A surface that mixes exposed hydrocarbon with small hydroxyl groups and scattered charges poses an awkward problem: a binder has to cover the greasy parts without stranding polar groups away from both water and hydrogen-bond partners. The target here, an anti-sigma factor antagonist from a Spirochaetota bacterium, presented such a site, built mostly from helices.

Target sequence: MKITRKSIDGLVIIKVEGSLVTEHIKQFEKEIYTALEKKNNIIIDFSELSFICSAGLSLLIASHKKAEPKKLKIVITGCSEDIIKLFKLTELDQHLQIKNTIEEARLYISSQ

The starting design was a 66-residue minibinder with three helices: MSREEREAALQLRVIREIARLFKRFAREPLTEGSIERQDRKVARVVNRVENPRVRRRLLRMFFSPN

Backbone model:
Amino acid sequence: MKITRKSIDGLVIIKVEGSLVTEHIKQFEKEIYTALEKKNNIIIDFSELSFICSAGLSLLIASHKKAEPKKLKIVITGCSEDIIKLFKLTELDQHLQIKNTIEEARLYISSQ
Amino acid sequence: MSREEREAALQLRVIREIARLFKRFAREPLTEGSIERQDRKVARVVNRVENPRVRRRLLRMFFSPN
Repeated sequence: MKITRKSIDGLVIIKVEGSLVTEHIKQFEKEIYTALEKKNNIIIDFSELSFICSAGLSLLIASHKKAEPKKLKIVITGCSEDIIKLFKLTELDQHLQIKNTIEEARLYISSQ
Repeated sequence: MSREEREAALQLRVIREIARLFKRFAREPLTEGSIERQDRKVARVVNRVENPRVRRRLLRMFFSPN
């Protein structure tokens, strides 16, 4: 599992590669929450994500709720069909902004 | 009610319970203990599915990078 980040003009892109399991959750939380504390909108790039554990799903909702009062956006991109099915099963797609590509996520963020 | 209808009803109730679990989990601080507790709760709910093929698929979705 590998997490990388890139900062561009009030935007942070967090890319997660491989399997996001229980032992990685605190690292992922730190990347998200640090970006929010610095008042950055966030794009989470799951284009090379193969698996996410239940705590990872919980963190995504908690992060959305943390971003909302700060007027910050979190957008998830690049999800595989299996990840989309998981979001629908847990009803997380009702809370999360999901776009196909980073470019679509950037357009969404700039239009808000 | 047929066996197939009963199994479908149970599976729907399990899916709804999973969604409710994640609403509650989102309100919990993420500590090493709460993460393990969340995993156990999801596993317990999924294991109530009687159809072994559906149960295995759900367990794989939540717990297996394999």

All structures and binding effects described here were computed, and none was measured.

The first variant, V45A, was predicted to be strongly advantageous. Neither valine nor the smaller alanine at this position in binder helix 2 kept up any contact with the target, so the effect was presumably indirect, perhaps through how the binder's helices settled together. Binder Ile15 and Ala19 came to rest against target Thr90, and binder Arg16 formed a salt bridge with target Glu91. Binder Arg57 also ceased to crowd the similarly charged target Lys85. Some packing on target Leu89 and Glu91 was lost. V45A was carried forward.

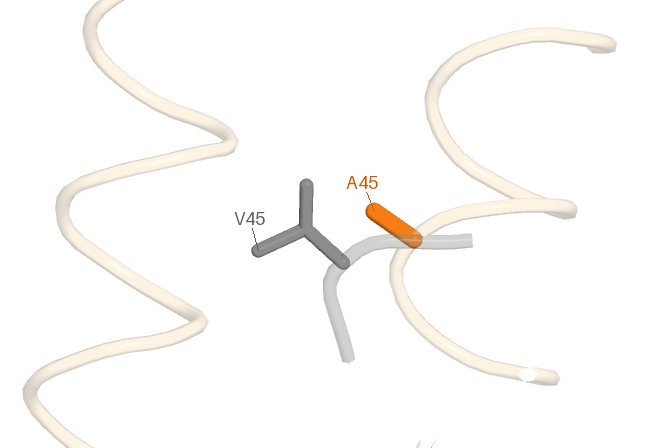
V45A, with no target residue near enough to draw; close-ups show the old side chain in gray, the new one in orange and target residues in blue. Only one of the repeated predictions is pictured each time, with dashes for its possible hydrogen bonds; the text follows the consensus of the predictions, so the two can differ.

On that background, A19M had a strongly negative predicted effect. Ala19, in binder helix 1, had lain against target Thr90. Methionine kept that contact and reached target Leu92 as well, but binder Gln38 stopped packing against target Ser54. The longer side chain may have needed more room than this spot offered.

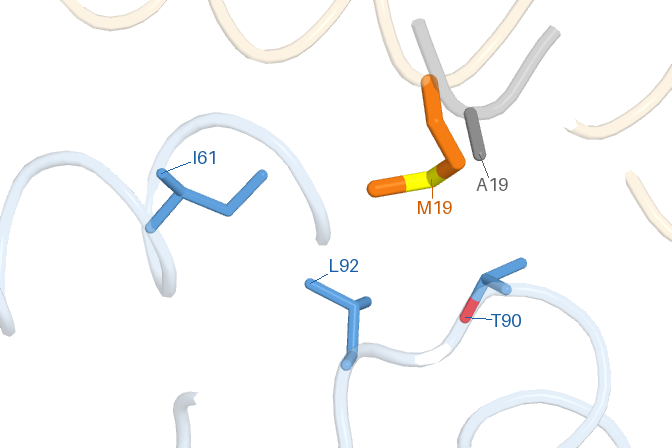
A19M beside target Ile61, Thr90 and Leu92.

The calculation heavily disfavored R16V. Valine, short and uncharged, could not replace the salt bridge from this helix 1 position to target Glu91 and found no lasting partner. Hydrogen bonds from binder Phe22 to target Ser58 and from binder Gln38 to target Ser54 also disappeared, suggesting that the charge pair helped steady this pose.

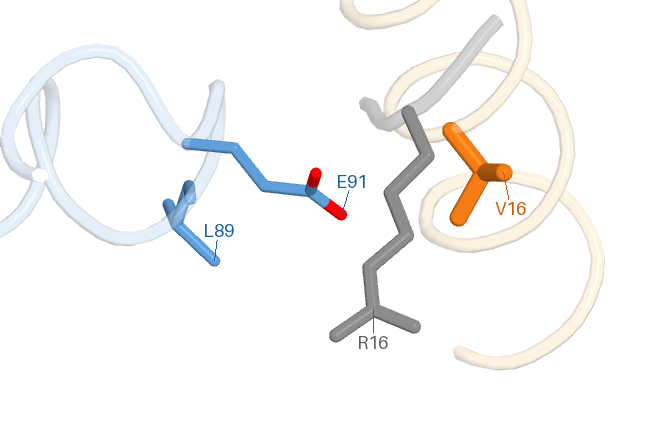
R16V with target Leu89 and Glu91.

S64G was predicted to be damaging. Ser64, in the loop after binder helix 3, had rested on target Phe51, which glycine only grazed. Removing the side chain and freeing the backbone probably loosened the tail, and a new salt bridge between binder Lys23 and target Glu91 did not rescue the variant.

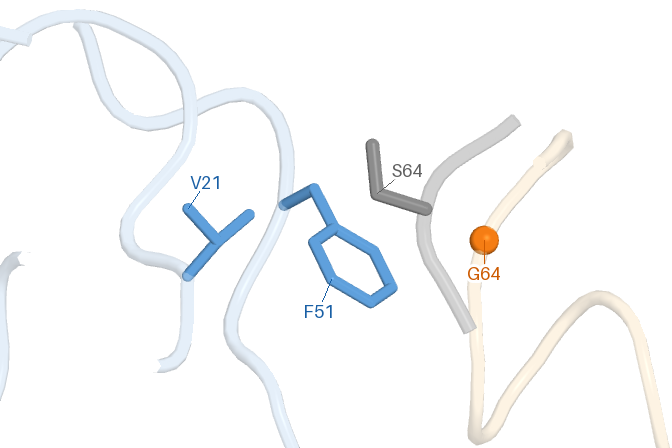
S64G near target Val21 and Phe51.

F62L was far inferior by the score to the best design so far. In binder helix 3, Phe62 had spanned target Leu86 and Thr90, whereas leucine reached only Leu86. Binder Ile15 and Ala19 lost their hold on Thr90 too, and binder Arg57 again approached target Lys85. Leucine is also hydrophobic, so the reach and flat shape of the ring were probably what mattered.

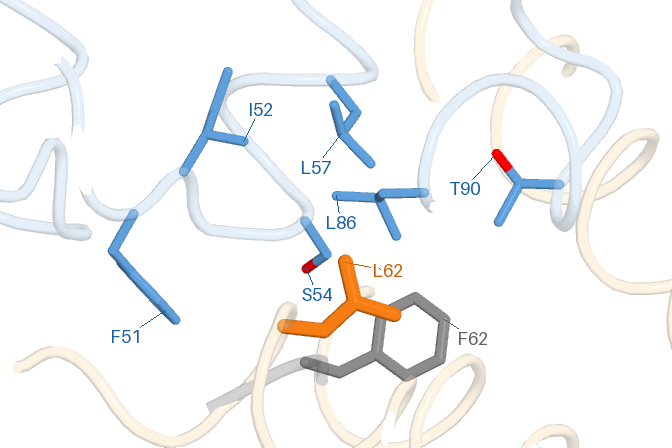
F62L among target Phe51, Ile52, Ser54, Leu57, Leu86 and Thr90.

A19F was predicted to be highly deleterious. Where alanine had touched only target Thr90, the ring also met target Glu91, Leu92 and His95, while binder Gln38 lost its hydrogen bond to the backbone of target Ser54. Methionine and phenylalanine thus both added local contacts and disturbed a distant one. A plausible reading is that bulk at position 19 acted as a wedge.

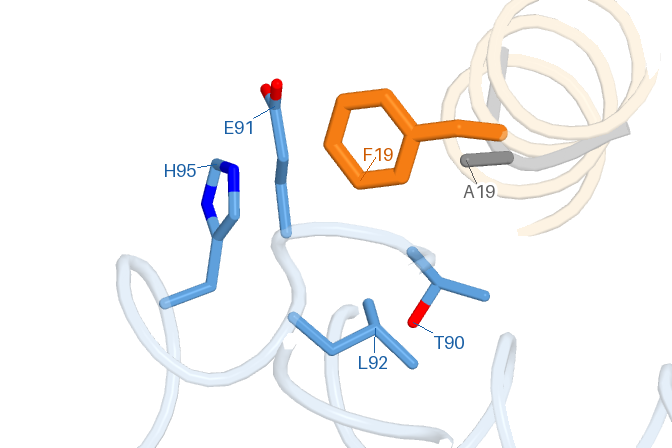
A19F with target Thr90, Glu91, Leu92 and His95.

For I15M, the predicted effect was negative. The branched Ile15 of binder helix 1 had covered target Leu89 and Thr90, but the more flexible methionine held only Leu89. Binder Ala19 moved from target Thr90 to Glu91, and binder Lys23 replaced Arg16 as the salt-bridge partner of that glutamate. Isoleucine's shape seemed to help seat the helix.

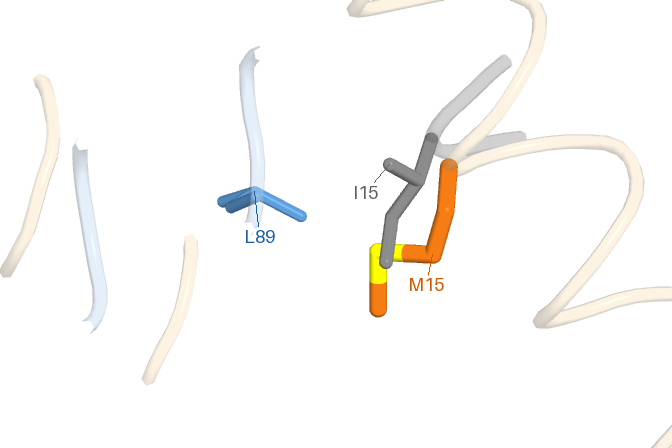
I15M beside target Leu89, with the old binder laid onto the new pose.

S64L was disfavored by the calculation. Although leucine might seem a natural partner for an aromatic ring, it made only glancing contact with target Phe51, where serine had fitted closely. Binder Pro65 gained target Ser19, but the hydrogen bonds from binder Phe22 and Gln38 to target Ser58 and Ser54 were lost. Taken with glycine, this suggested that a small side chain suited the tail better than a large one or none.

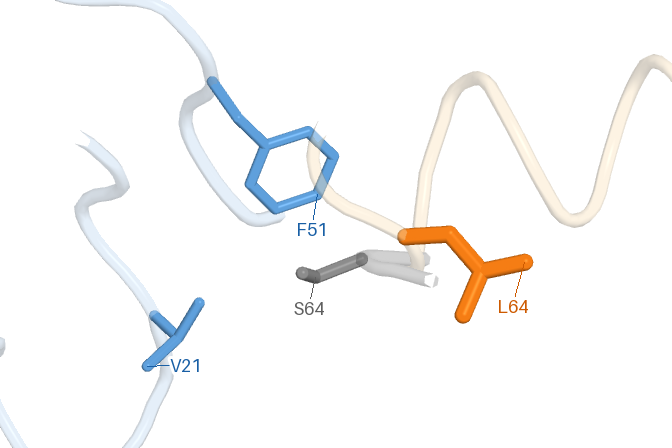
S64L near target Val21 and Phe51.

The swap I15T was predicted to be severely damaging. Threonine is branched like isoleucine but shorter and polar, and it retained target Leu89 while losing Thr90. Binder Phe22 and Gln38 again gave up their hydrogen bonds to the target serines. Both replacements at position 15 had let go of Thr90, so this pose appeared to need isoleucine's combination of shape and hydrophobic bulk.

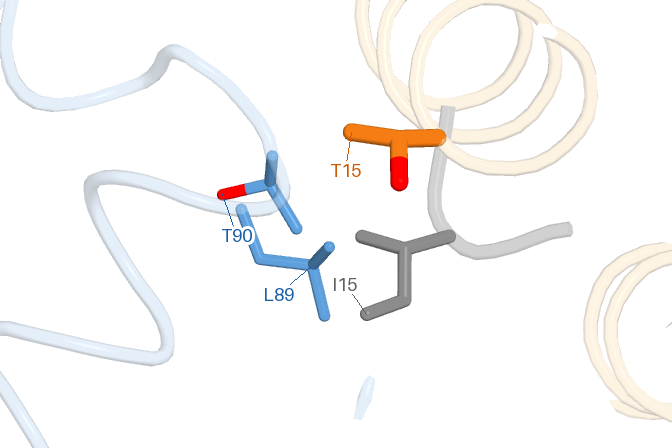
I15T with target Leu89 and Thr90.

A26G had a strongly positive predicted effect. Ala26, toward the end of binder helix 1, had sat against target Ser58, Ile61 and Ala62. Glycine instead made a backbone hydrogen bond to target Lys65, and the binder shifted: its Phe22 now pressed against target Ser58 and Ile61, and its Phe25 against Ser58. Removing a methyl group may have let these rings settle closer to the target helix. The move cost binder Arg16 its salt bridge, Ile15 its contact with target Thr90 and Phe22 its backbone hydrogen bond, so interactions that had looked important in one pose were dispensable in another. V45A/A26G became the best design so far.

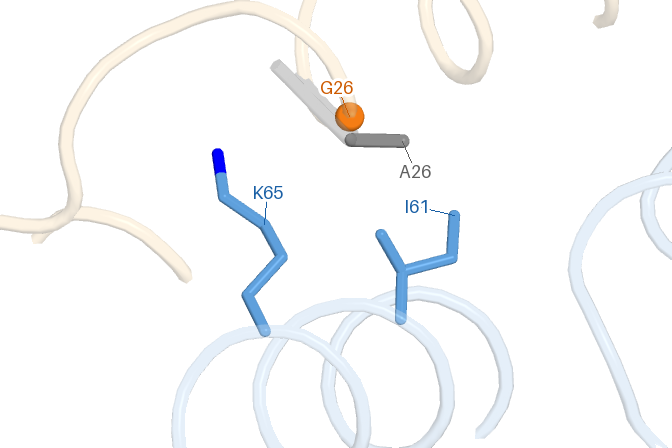
A26G with target Ile61 and Lys65, the old binder laid onto the new pose.

Against this new reference, F22L was strongly disfavored by the calculation. From binder helix 1, Phe22 had contacted target Ser54, Leu57, Ser58, Ile61, Thr90 and Leu92. Leucine kept only the packing with Ser54 and Leu57, adding a backbone hydrogen bond to Ser58. The pose changed, and despite some new contacts elsewhere, binder Phe25 came away from target Ser58, Ile61 and Ala62. One ring apparently helped to position the other.

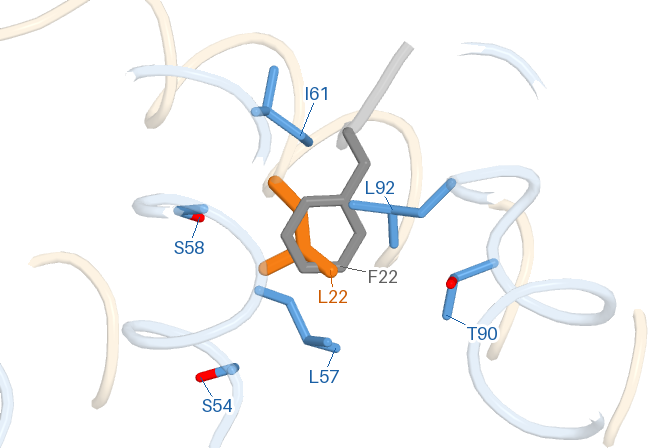
F22L among target Ser54, Leu57, Ser58, Ile61, Thr90 and Leu92.

D39S was predicted to be neutral. Asp39, in binder helix 2, had hydrogen-bonded to target Ser54 and the backbone of target Ala55, whereas serine scarcely reached either. The contacts did not explain why this cost so little, although polar bonds often just repay the price of shedding water. Aspartate was retained.

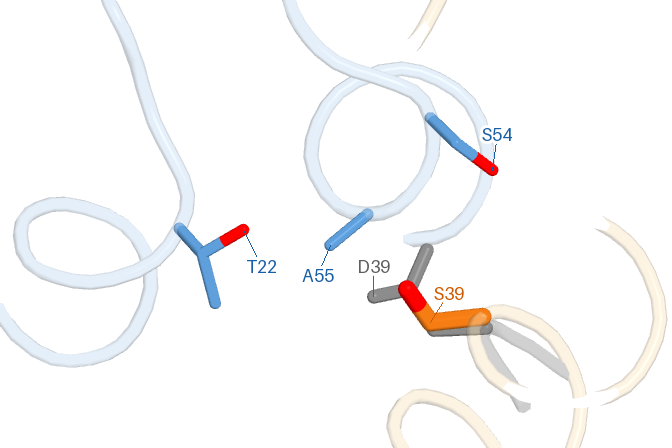
D39S near target Thr22, Ser54 and Ala55.

E36Q was predicted to be tolerated, with no clear gain, and was not adopted. Glu36 in binder helix 2 had formed a salt bridge with target Lys26, and the neutral amide made no persistent target contact. That charge pair probably contributed little.

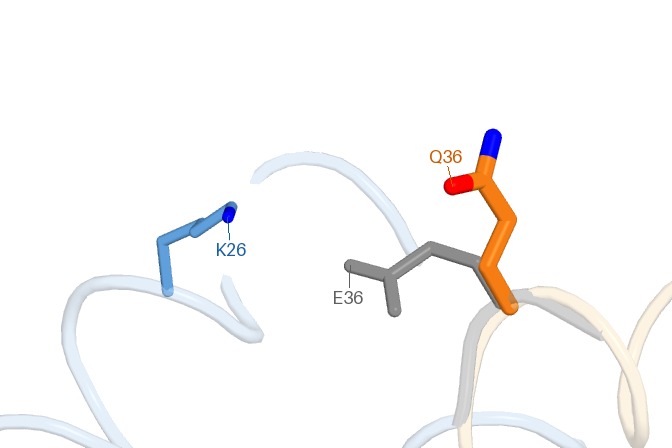
E36Q with target Lys26.

With E36D, the prediction was essentially unchanged. Aspartate preserved the charge on a shorter side chain, yet it too lost the bridge to target Lys26. Removing the charge and shortening the reach gave the same answer, strengthening the inference that the bridge was optional. Glutamate stayed.

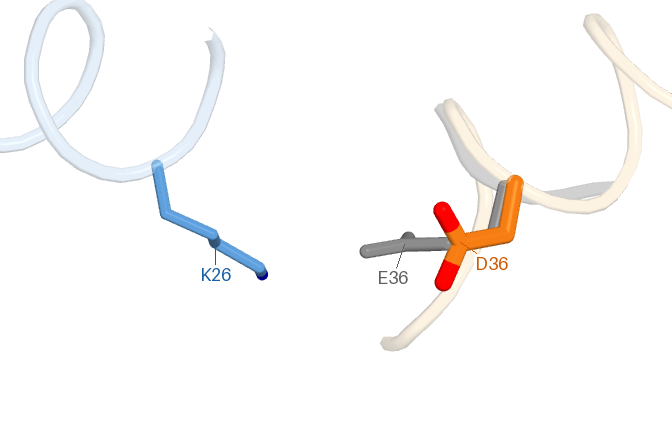
E36D with target Lys26.

The calculation neither favored nor disfavored I35L. Ile35, in binder helix 2, had lain across target Ala55, Ser58, Leu59 and Ala62. Its isomer kept Ser58 and Leu59 but missed the alanines. Covering the middle of this patch with hydrocarbon may have been enough, and the swap was not carried forward.

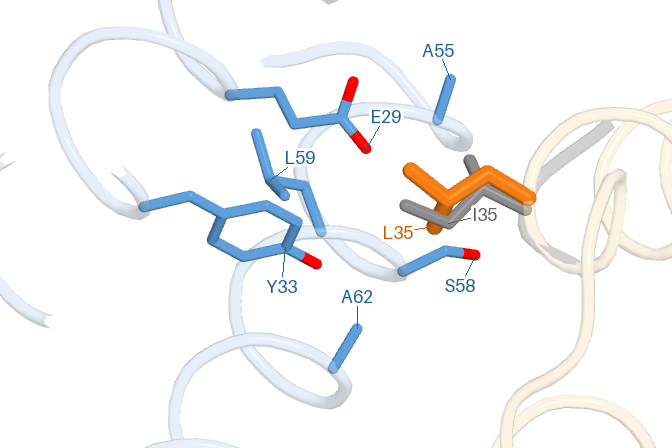
I35L among target Glu29, Tyr33, Ala55, Ser58, Leu59 and Ala62.

R60Q had no appreciable predicted effect. Arginine and glutamine alike merely brushed target Phe51 from binder helix 3, consistent with a peripheral position where charge mattered little. Arginine remained in place.

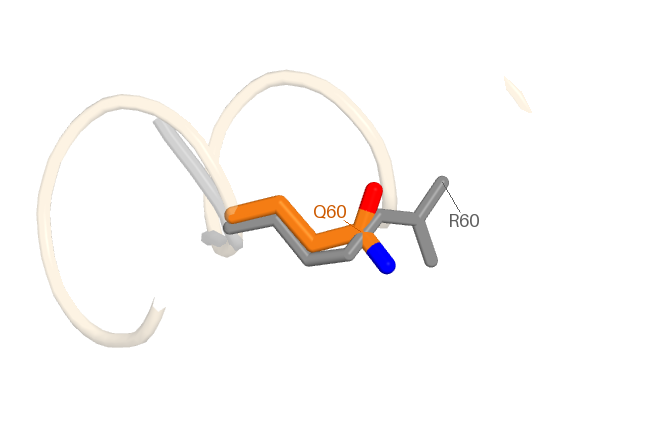
R60Q, with no target residue close enough to be drawn.

F22R was predicted to be severely deleterious. The variant could not be placed reliably on the target, so its contacts could not be interpreted. Phenylalanine had occupied a largely nonpolar patch lined by target Leu57, Ile61 and Leu92, where burying a charged group would be expected to be costly.

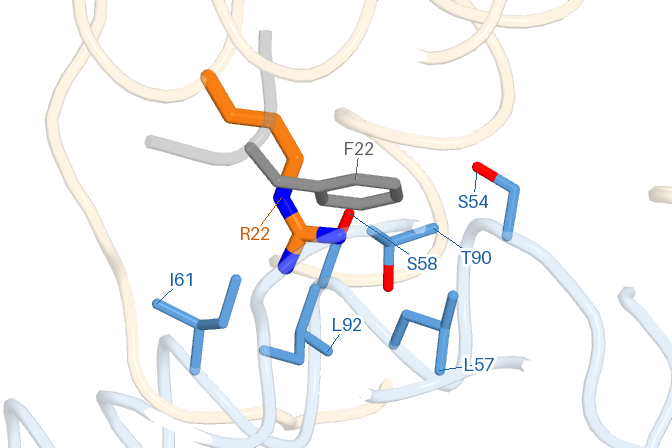
F22R laid onto the earlier design's pose, with target Ser54, Leu57, Ser58, Ile61, Thr90 and Leu92.

By the score, F22V was inferior to the best design so far. Valine still touched target Ser54, Leu57, Ser58 and Leu92, but not Ile61 or Thr90. The binder shifted, restoring its Arg16 bridge to target Glu91 while its Phe25 lost the same packing as with leucine. Valine was predicted to do less harm than the larger leucine, so size alone did not explain the series. Neither seemed able to reproduce the ring's broad coverage.

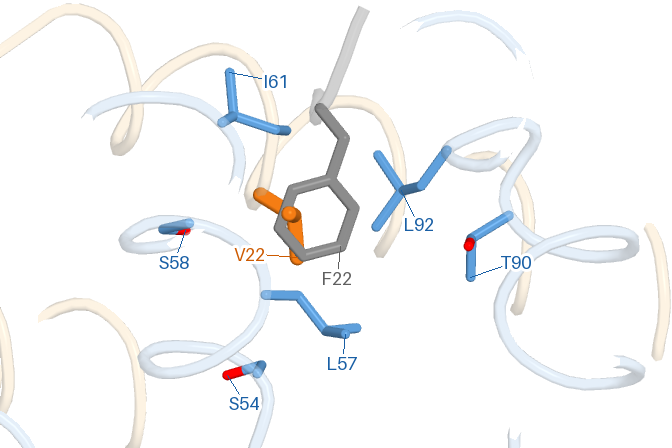
F22V among target Ser54, Leu57, Ser58, Ile61, Thr90 and Leu92.

The best design overall was V45A/A26G, which had a confidently modelled interface and was far superior to the start by the score: MSREEREAALQLRVIREIARLFKRFGREPLTEGSIERQDRKVARAVNRVENPRVRRRLLRMFFSPN

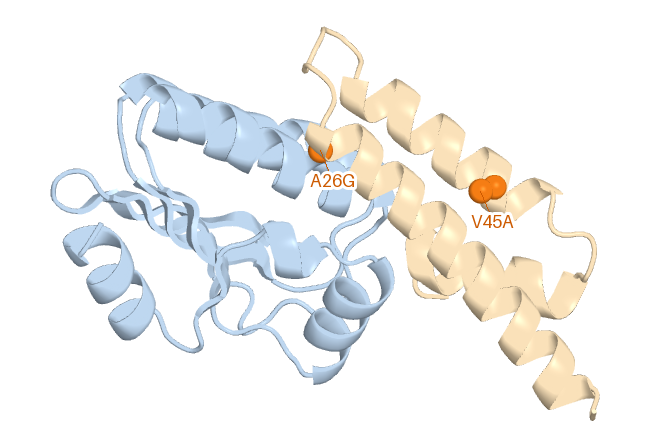
The whole complex, with the target in pale blue, the binder in pale orange and the V45A/A26G positions as orange spheres.

For this target, the predictions favored an aromatic core: binder Phe22 across the patch around target Leu57, Ile61, Thr90 and Leu92, and binder Phe62 reaching target Thr90. Binder Phe25 extended the cover over target Ser58, Ile61 and Ala62, though it was never swapped. Around the rings, the preferred binder residues were isoleucine at 15, either isoleucine or leucine at 35, and small ones at 19 (alanine), 26 (glycine, its backbone bonded to target Lys65), 45 (alanine, away from the target) and 64 (serine).

Polar contacts counted unevenly. Those of binder Glu36 and Asp39 could each be lost at little predicted cost, whereas Arg16 was much preferred to valine, although positions 15, 16, 19, 62 and 64 were tested only before A26G moved the pose. The calculations argued against aliphatic replacements for the core rings, a positive charge at 22, methionine or threonine at 15, glycine or leucine at 64, and bulk at 19, even when that bulk touched more of the target.